Biochemist: The target is a DUF2383 domain-containing protein from Chitinophaga: MRRDYIVEIFEELGKILAAVVLLKKTQPGKALDQINTAFKGTKFGDRAAFDSLSTEAFPDFLEQRQMGYETAEVIVDLLLEEVEIRLAMGDVEPLPALLEKTRLLMDYAVQKETALKIFSLKHDQQSARLKDLSGKII

The starting design is an 80-residue minibinder: EEEEEEEEIEIEIEIIFEELEELVRIIEMFIEKMRKYKEEGDEEGLEIFMRSLRHNLRYLRQEIYIIRIFFKVLKELRNQ

Backbone model:
Amino acid sequence: MRRDYIVEIFEELGKILAAVVLLKKTQPGKALDQINTAFKGTKFGDRAAFDSLSTEAFPDFLEQRQMGYETAEVIVDLLLEEVEIRLAMGDVEPLPALLEKTRLLMDYAVQKETALKIFSLKHDQQSARLKDLSGKII
Amino acid sequence: EEEEEEEEIEIEIEIIFEELEELVRIIEMFIEKMRKYKEEGDEEGLEIFMRSLRHNLRYLRQEIYIIRIFFKVLKELRNQ
Repeated sequence: MRRDYIVEIFEELGKILAAVVLLKKTQPGKALDQINTAFKGTKFGDRAAFDSLSTEAFPDFLEQRQMGYETAEVIVDLLLEEVEIRLAMGDVEPLPALLEKTRLLMDYAVQKETALKIFSLKHDQQSARLKDLSGKII
Repeated sequence: EEEEEEEEIEIEIEIIFEELEELVRIIEMFIEKMRKYKEEGDEEGLEIFMRSLRHNLRYLRQEIYIIRIFFKVLKELRNQ
């Protein structure tokens, strides 16, 4: 059932986020591996497919595949953790593209939720964190 | 070292408590608005806030799950 899938992805995010917090300082490579696993259950298919999308093609991909706003919102949280981890590792070359995809995904979720008149606390939190992390790159 | 790990987990737990408090305030607001729309007979308004309530309850459930994991890890670190 679609309802069961959405509940499952929120629970899976919780496991991944907890694992990332526990690993990010001592084993950041393992933390990144945990984040990558979340993509298998999405319409991205896997992390490599997500990475292969240009930022120009990204919004059309989301619309064409009819990405669920709930899935988009969950993946934004994971991507924000990844940005923090890569900043701490000094791995900054992929970050401009990653941040832009994160913003585009966040905007997609906001657009869909606005059309459905859904109020979500998560958007303000995600927007604030995106702004903070973007400032650390510059 | 284990003392730094313990401190980091305690900080994350406090962040989750603050997030839980904010979620509770927003959930209370949604329930108040749903009651008002029910009184006014506005079925569309009631439906909108019911969807919003359900969506944010998913986050409340997620936060509770994460904090349970952090408490388990904290307990394990203290038993070492």

How does it sit?

Structural biologist: All structures and binding outcomes here are computed, and none is measured. The binder uses two helices. The first touches target V21, L22, K25 and L121. The second runs from the target's loop around F119, past F10, to A18 and L22.

Biochemist: What does E22Q/I26Y/Q62E do? Binder E22 and I26 pack on target L121, while Q62 touches G14 and hydrogen-bonds to F10's backbone.

Structural biologist: It is a poorer predicted binder, with no reliable pose. A new charge against the target helix may be costly, but the three mutations cannot be separated.

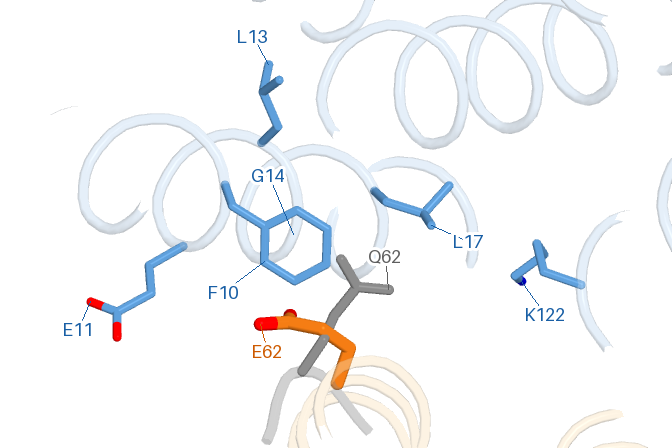
Q62E near target F10 and G14, with the old side chain gray, the new one orange and target residues blue. Throughout, dashed lines are the polar contacts of just the one model drawn; the text goes by what most predictions agree on, which may be fewer bonds.

Biochemist: And I9P/L23I/N56D? I9 touches target L22, L23 touches L121, and N56 hydrogen-bonds to the backbone of F119 and L121.

Structural biologist: That gives a far poorer predicted binder that cannot be placed confidently. Proline disrupts helices, and aspartate lacks asparagine's hydrogen-bond donor; either could matter.

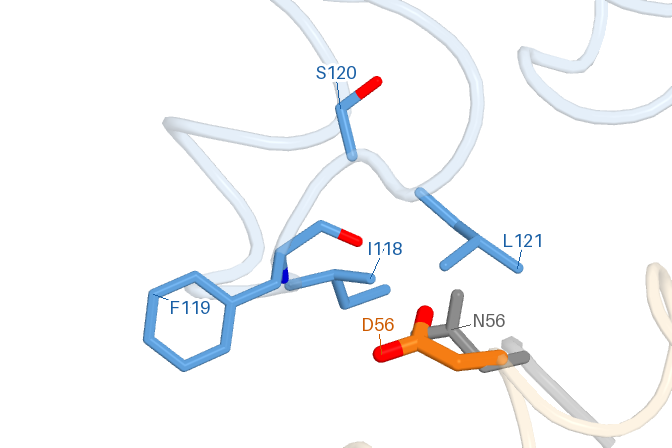
N56D beside target I118, F119, S120 and L121.

Biochemist: In S52M/R58S/E63K, S52 hydrogen-bonds to target F119's backbone, R58 touches I6 and F10 and pairs with E70, and E63 has no steady partner.

Structural biologist: This variant is a much poorer predicted binder, and its pose is uncertain. Losing both a hydroxyl and a salt bridge is a plausible cause.

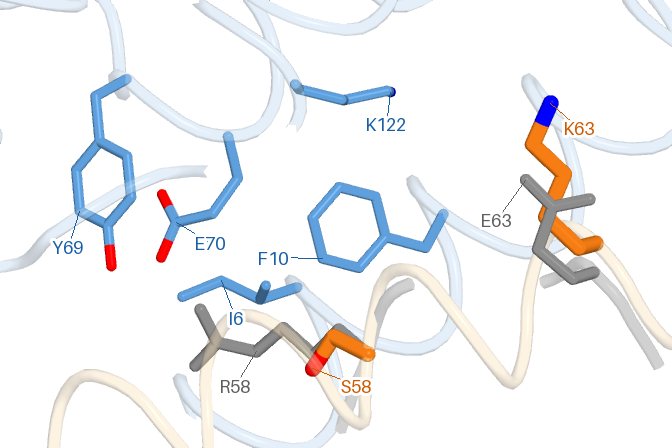
R58S and E63K with target I6, F10, E70 and K122.

Biochemist: What about E8I/R25D/I26Y? E8 forms a salt bridge with target K25, R25 makes no lasting contact, and I26 meets L121.

Structural biologist: It is a better predicted binder and becomes the parent sequence. I8 packs on target K25 and Y26 on L121, while D25 stays unengaged and binder R61 loses its salt bridge to E11. Improved nonpolar packing may outweigh the lost charge pairs.

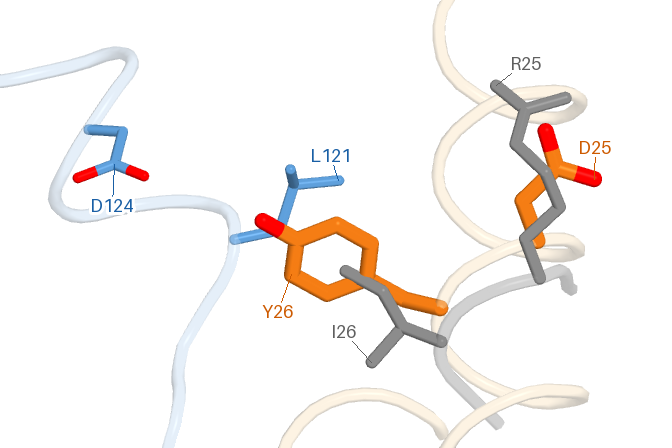
I26Y and R25D near target L121 and D124.

Biochemist: Take F49Y/Y65A/F70T. These rings rest on target F119, on K15, and on A18, V21 and L22, respectively.

Structural biologist: The result is a far poorer predicted binder without a trustworthy pose. Removing two large rings probably strips away much of the packing.

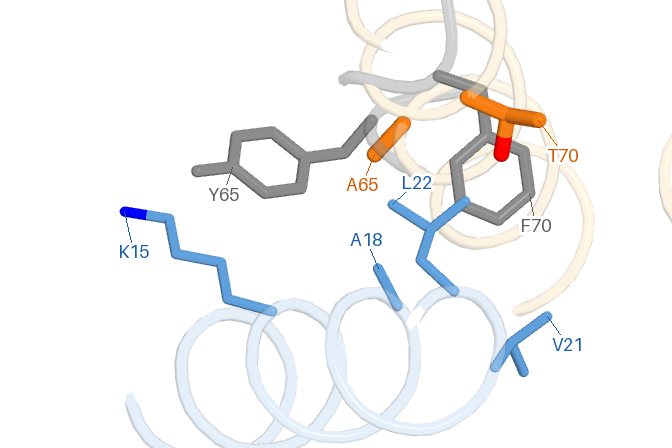
F70T and Y65A facing target K15, A18, V21 and L22.

Biochemist: And I8K alone, where isoleucine packs on target K25?

Structural biologist: That is a poorer predicted binder. K8 only grazes target K25 and T26, and binder I9 leaves L22, although R61 regains E11. Lysine beside lysine likely suits this spot less than a nonpolar group.

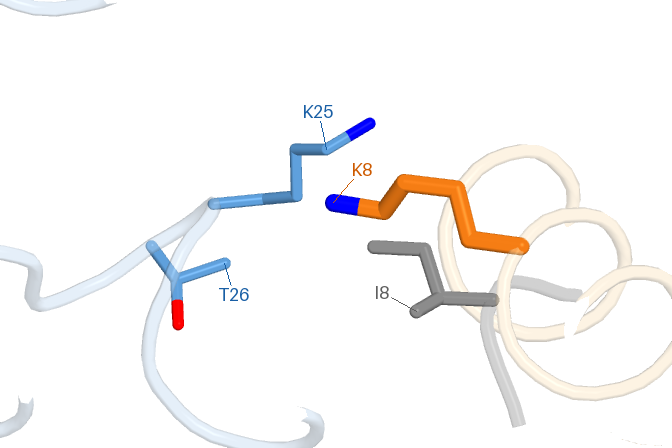
I8K beside target K25 and T26.

Biochemist: How about E5R/F30Y/E44D? E5 brushes target T26, F30 packs on F119, and E44 pairs with K117.

Structural biologist: It too is a poorer predicted binder. Y30 keeps the packing and adds a hydrogen bond to target F119's backbone, but R5 and D44 find no steady partners. The shorter aspartate may fail to reach K117.

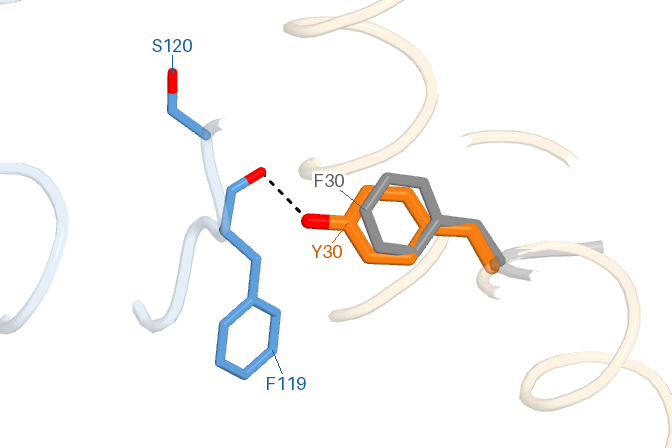
F30Y near target F119 and S120.

Biochemist: In E5A/E12K/E19Q, the glutamates graze target T26, pack on V21 and graze Q125, respectively.

Structural biologist: This makes a much poorer predicted binder, with no dependable placement. Those modest contacts hardly explain it, though a lysine near target K24 could be repelled.

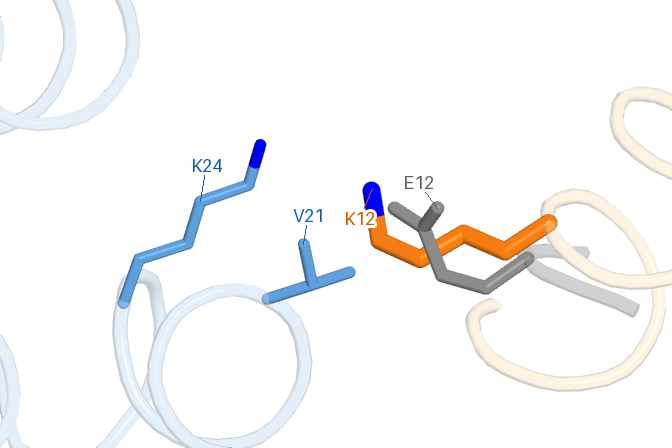
E12K near target V21 and K24.

Biochemist: What of F30M/I48L/F49E? Both phenylalanines touch target F119, and I48 touches K117.

Structural biologist: The variant is a poorer predicted binder. L48 still meets target K117, but neither M30 nor E49 holds F119, and binder Y59 loses V74. Glutamate is probably a bad substitute beside that aromatic ring.

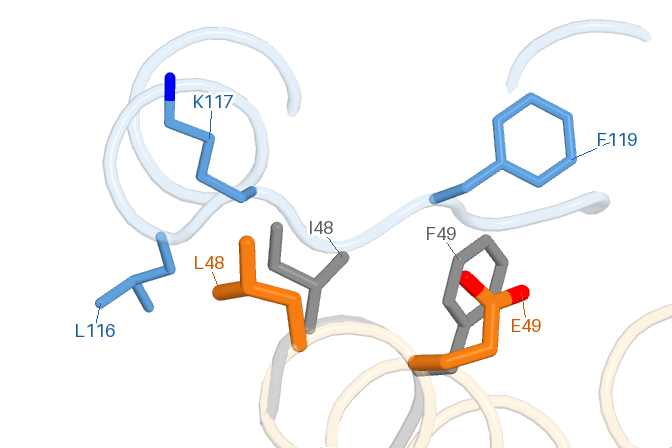
I48L and F49E with target L116, K117 and F119.

Biochemist: And E22F/S52M/Y59D? E22 meets target L121 and S52 meets F119. Y59 packs on F10, E73, V74 and K122, hydrogen-bonding to E73.

Structural biologist: A far poorer predicted binder results, with its pose unresolved. Aspartate would replace a broad ring with negative charge near target E73, and S52M again removes a hydroxyl.

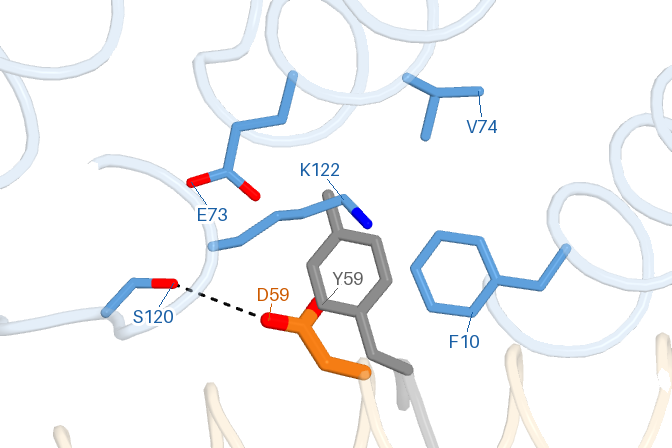
Y59D among target F10, E73, V74 and K122.

Biochemist: What happens with just F30L, at the ring touching target F119?

Structural biologist: It is a far better predicted binder and is carried forward. L30 has no steady target contact, yet binder E4 now packs on target T26 and I69 on K15. Leucine may let the helices settle differently; its own contacts do not explain the gain.

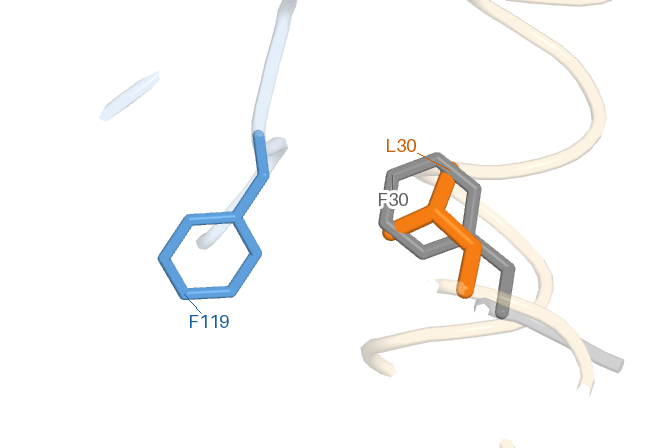
F30L beside target F119.

Biochemist: Consider I9T/E12A/N79S. I9 packs on target L22 and E12 on V21, while N79 has no regular partner.

Structural biologist: This is a better predicted binder, so it becomes the parent sequence. T9 retains target L22, A12 skims V21 and L22, and S79 remains free. Smaller side chains may fit more comfortably here, though no single mutation can be credited.

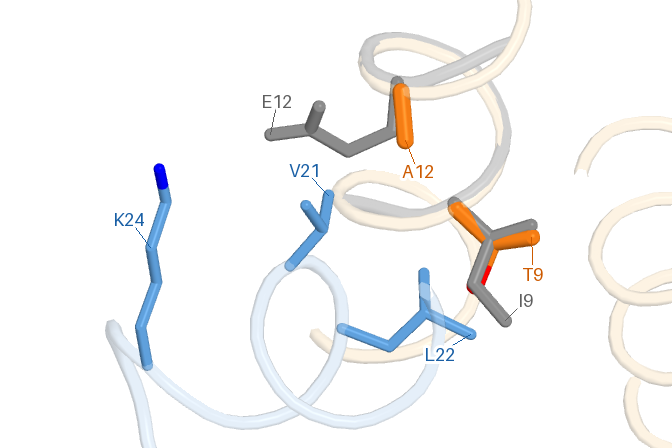
E12A and I9T near target V21, L22 and K24.

Biochemist: And E39K/Y65R/I66L? E39 makes no steady contact, Y65 lies on target K15, and I66 on G14 and A18.

Structural biologist: That is a much poorer predicted binder. R65 forms a salt bridge with target E11, L66 keeps only A18, and K39 stays free. Binder I8 and I48 gain packing, but H55, R58 and Y59 each lose a contact. The salt bridge apparently cannot offset the disturbance.

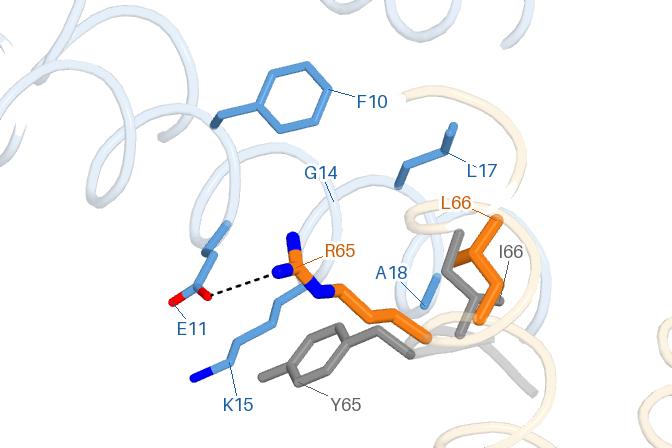
I66L and Y65R with target E11, G14, K15 and A18.

Biochemist: How does E19T/Q62E/Y65R fare? E19 now lacks a steady partner, Q62 contacts target F10 and G14, and Y65 touches K15.

Structural biologist: It is a far poorer predicted binder. T19 grazes target Q125, while E62 and R65 disengage. Binder R58 and Y59 both lose F10, and Y59 trades its hydrogen bond to E73 for one to Q125. The F10 patch seems to come loose.

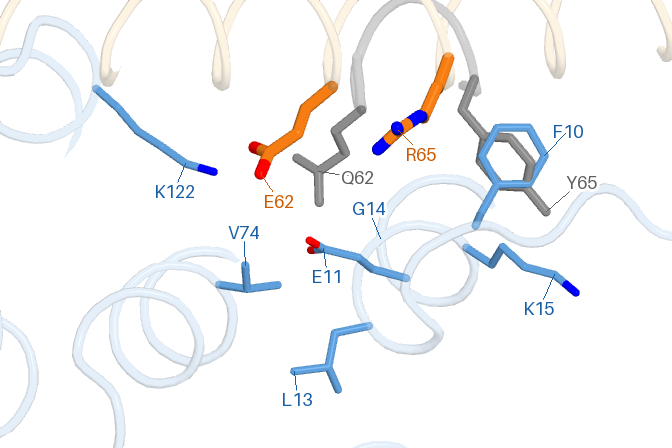
Q62E and Y65R near target F10, E11, G14 and K15.

Biochemist: And I48T, where isoleucine touches target K117?

Structural biologist: It is about equally good as a predicted binder, and the parent sequence stays. T48 still packs on target K117, suggesting that a smaller branched side chain suffices.

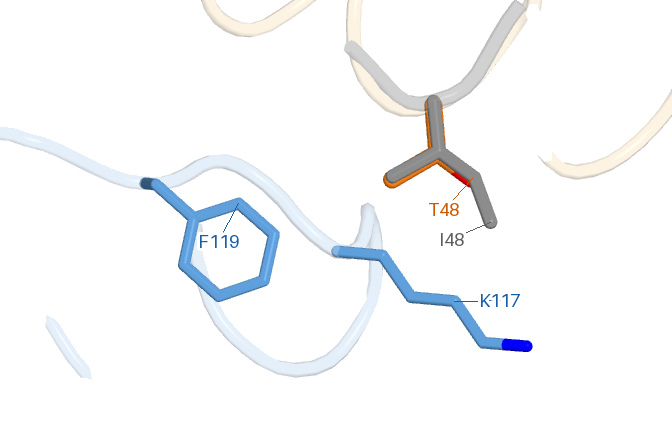
I48T beside target K117 and F119.

Biochemist: What about Q62E alone? The glutamine packs on target F10 and G14 and hydrogen-bonds to F10's backbone.

Structural biologist: By itself it makes a far poorer predicted binder. E62 touches target F10 but loses the hydrogen bond, Y59 loses F10 and V74, and I66 loses G14. Glutamate cannot donate to a backbone carbonyl, which may contribute to both earlier Q62E results.

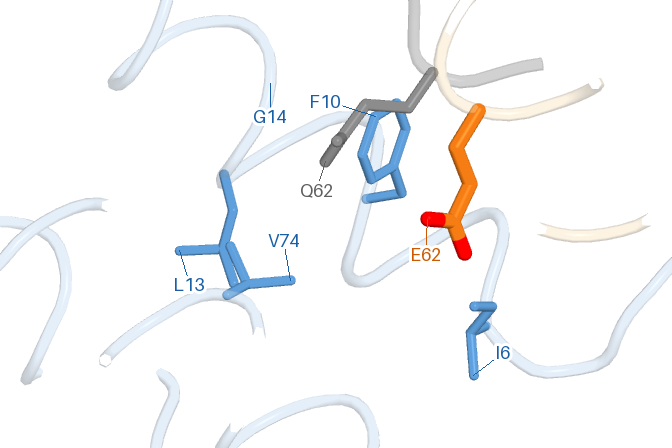
Q62E with target F10, G14 and V74.

Biochemist: In L23F/F49V/S52Y, L23 touches target L121, F49 and S52 pack on F119, and S52 hydrogen-bonds to its backbone.

Structural biologist: This is a much poorer predicted binder, with no convincing pose. Tyrosine, like methionine, may be too bulky at 52, although neither appears alone.

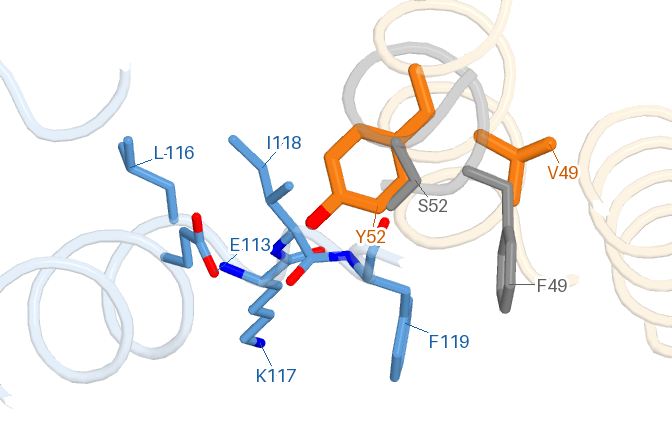
S52Y and F49V laid onto the earlier design's pose, near target I118 and F119.

Biochemist: And L23V/E63Q/I66M? L23 meets target L121, E63 has no steady partner, and I66 covers G14 and A18.

Structural biologist: It is a better predicted binder and is kept. V23 holds target L121, Q63 stays free, and M66 adds L17. Binder I8 gains L22 and I48 gains F119. R51 swaps its hydrogen bond to L116 for packing, and H55 loses Y69 and E73. Flexible methionine may fill the surface over G14 better, but its contribution is not isolated.

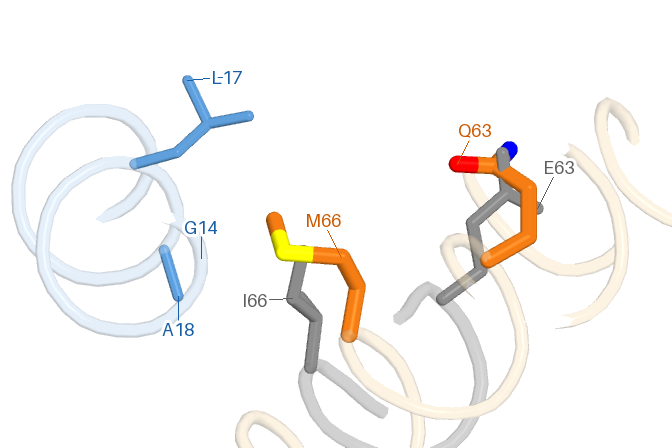
I66M and E63Q with target G14, L17 and A18.

Biochemist: Which design is best overall?

Structural biologist: That last variant, a far better predicted binder than the start, with a confidently modelled interface. It carries E8I/I9T/E12A/L23V/R25D/I26Y/F30L/E63Q/I66M/N79S, and its sequence is: EEEEEEEITEIAIEIIFEELEEVVDYIEMLIEKMRKYKEEGDEEGLEIFMRSLRHNLRYLRQQIYMIRIFFKVLKELRSQ

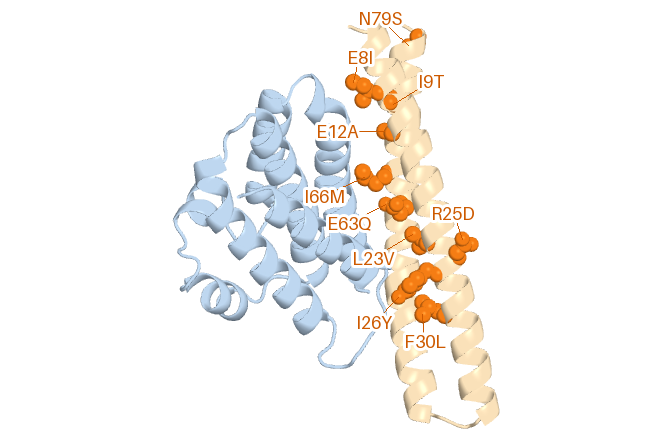
The final complex, target pale blue and binder pale orange, with side chains that differ from the start as orange spheres.

Biochemist: So what does this target want?

Structural biologist: The predictions favor nonpolar cover for its helix from G14 to L22, supplied by binder I8, M66, I69, F70 and V73, with Y65 and a neutral Q62 near target F10. At the target's F119 and L121, they favor packing from binder V23, Y26 and F49, with small S52 and N56 hydrogen-bonding to the backbone. Binder H55 and Y59 add packing and hydrogen bonds, and R58 pairs with target E70, E73 and E113. Leucine is preferred to phenylalanine at binder position 30, and 48 tolerates threonine.

The clearest things to avoid in the binder are glutamate at 62 and lysine at 8. Bulk at 52 and replacing the rings at 49, 59, 65 or 70 also look unfavorable, though that evidence comes only from combined mutations.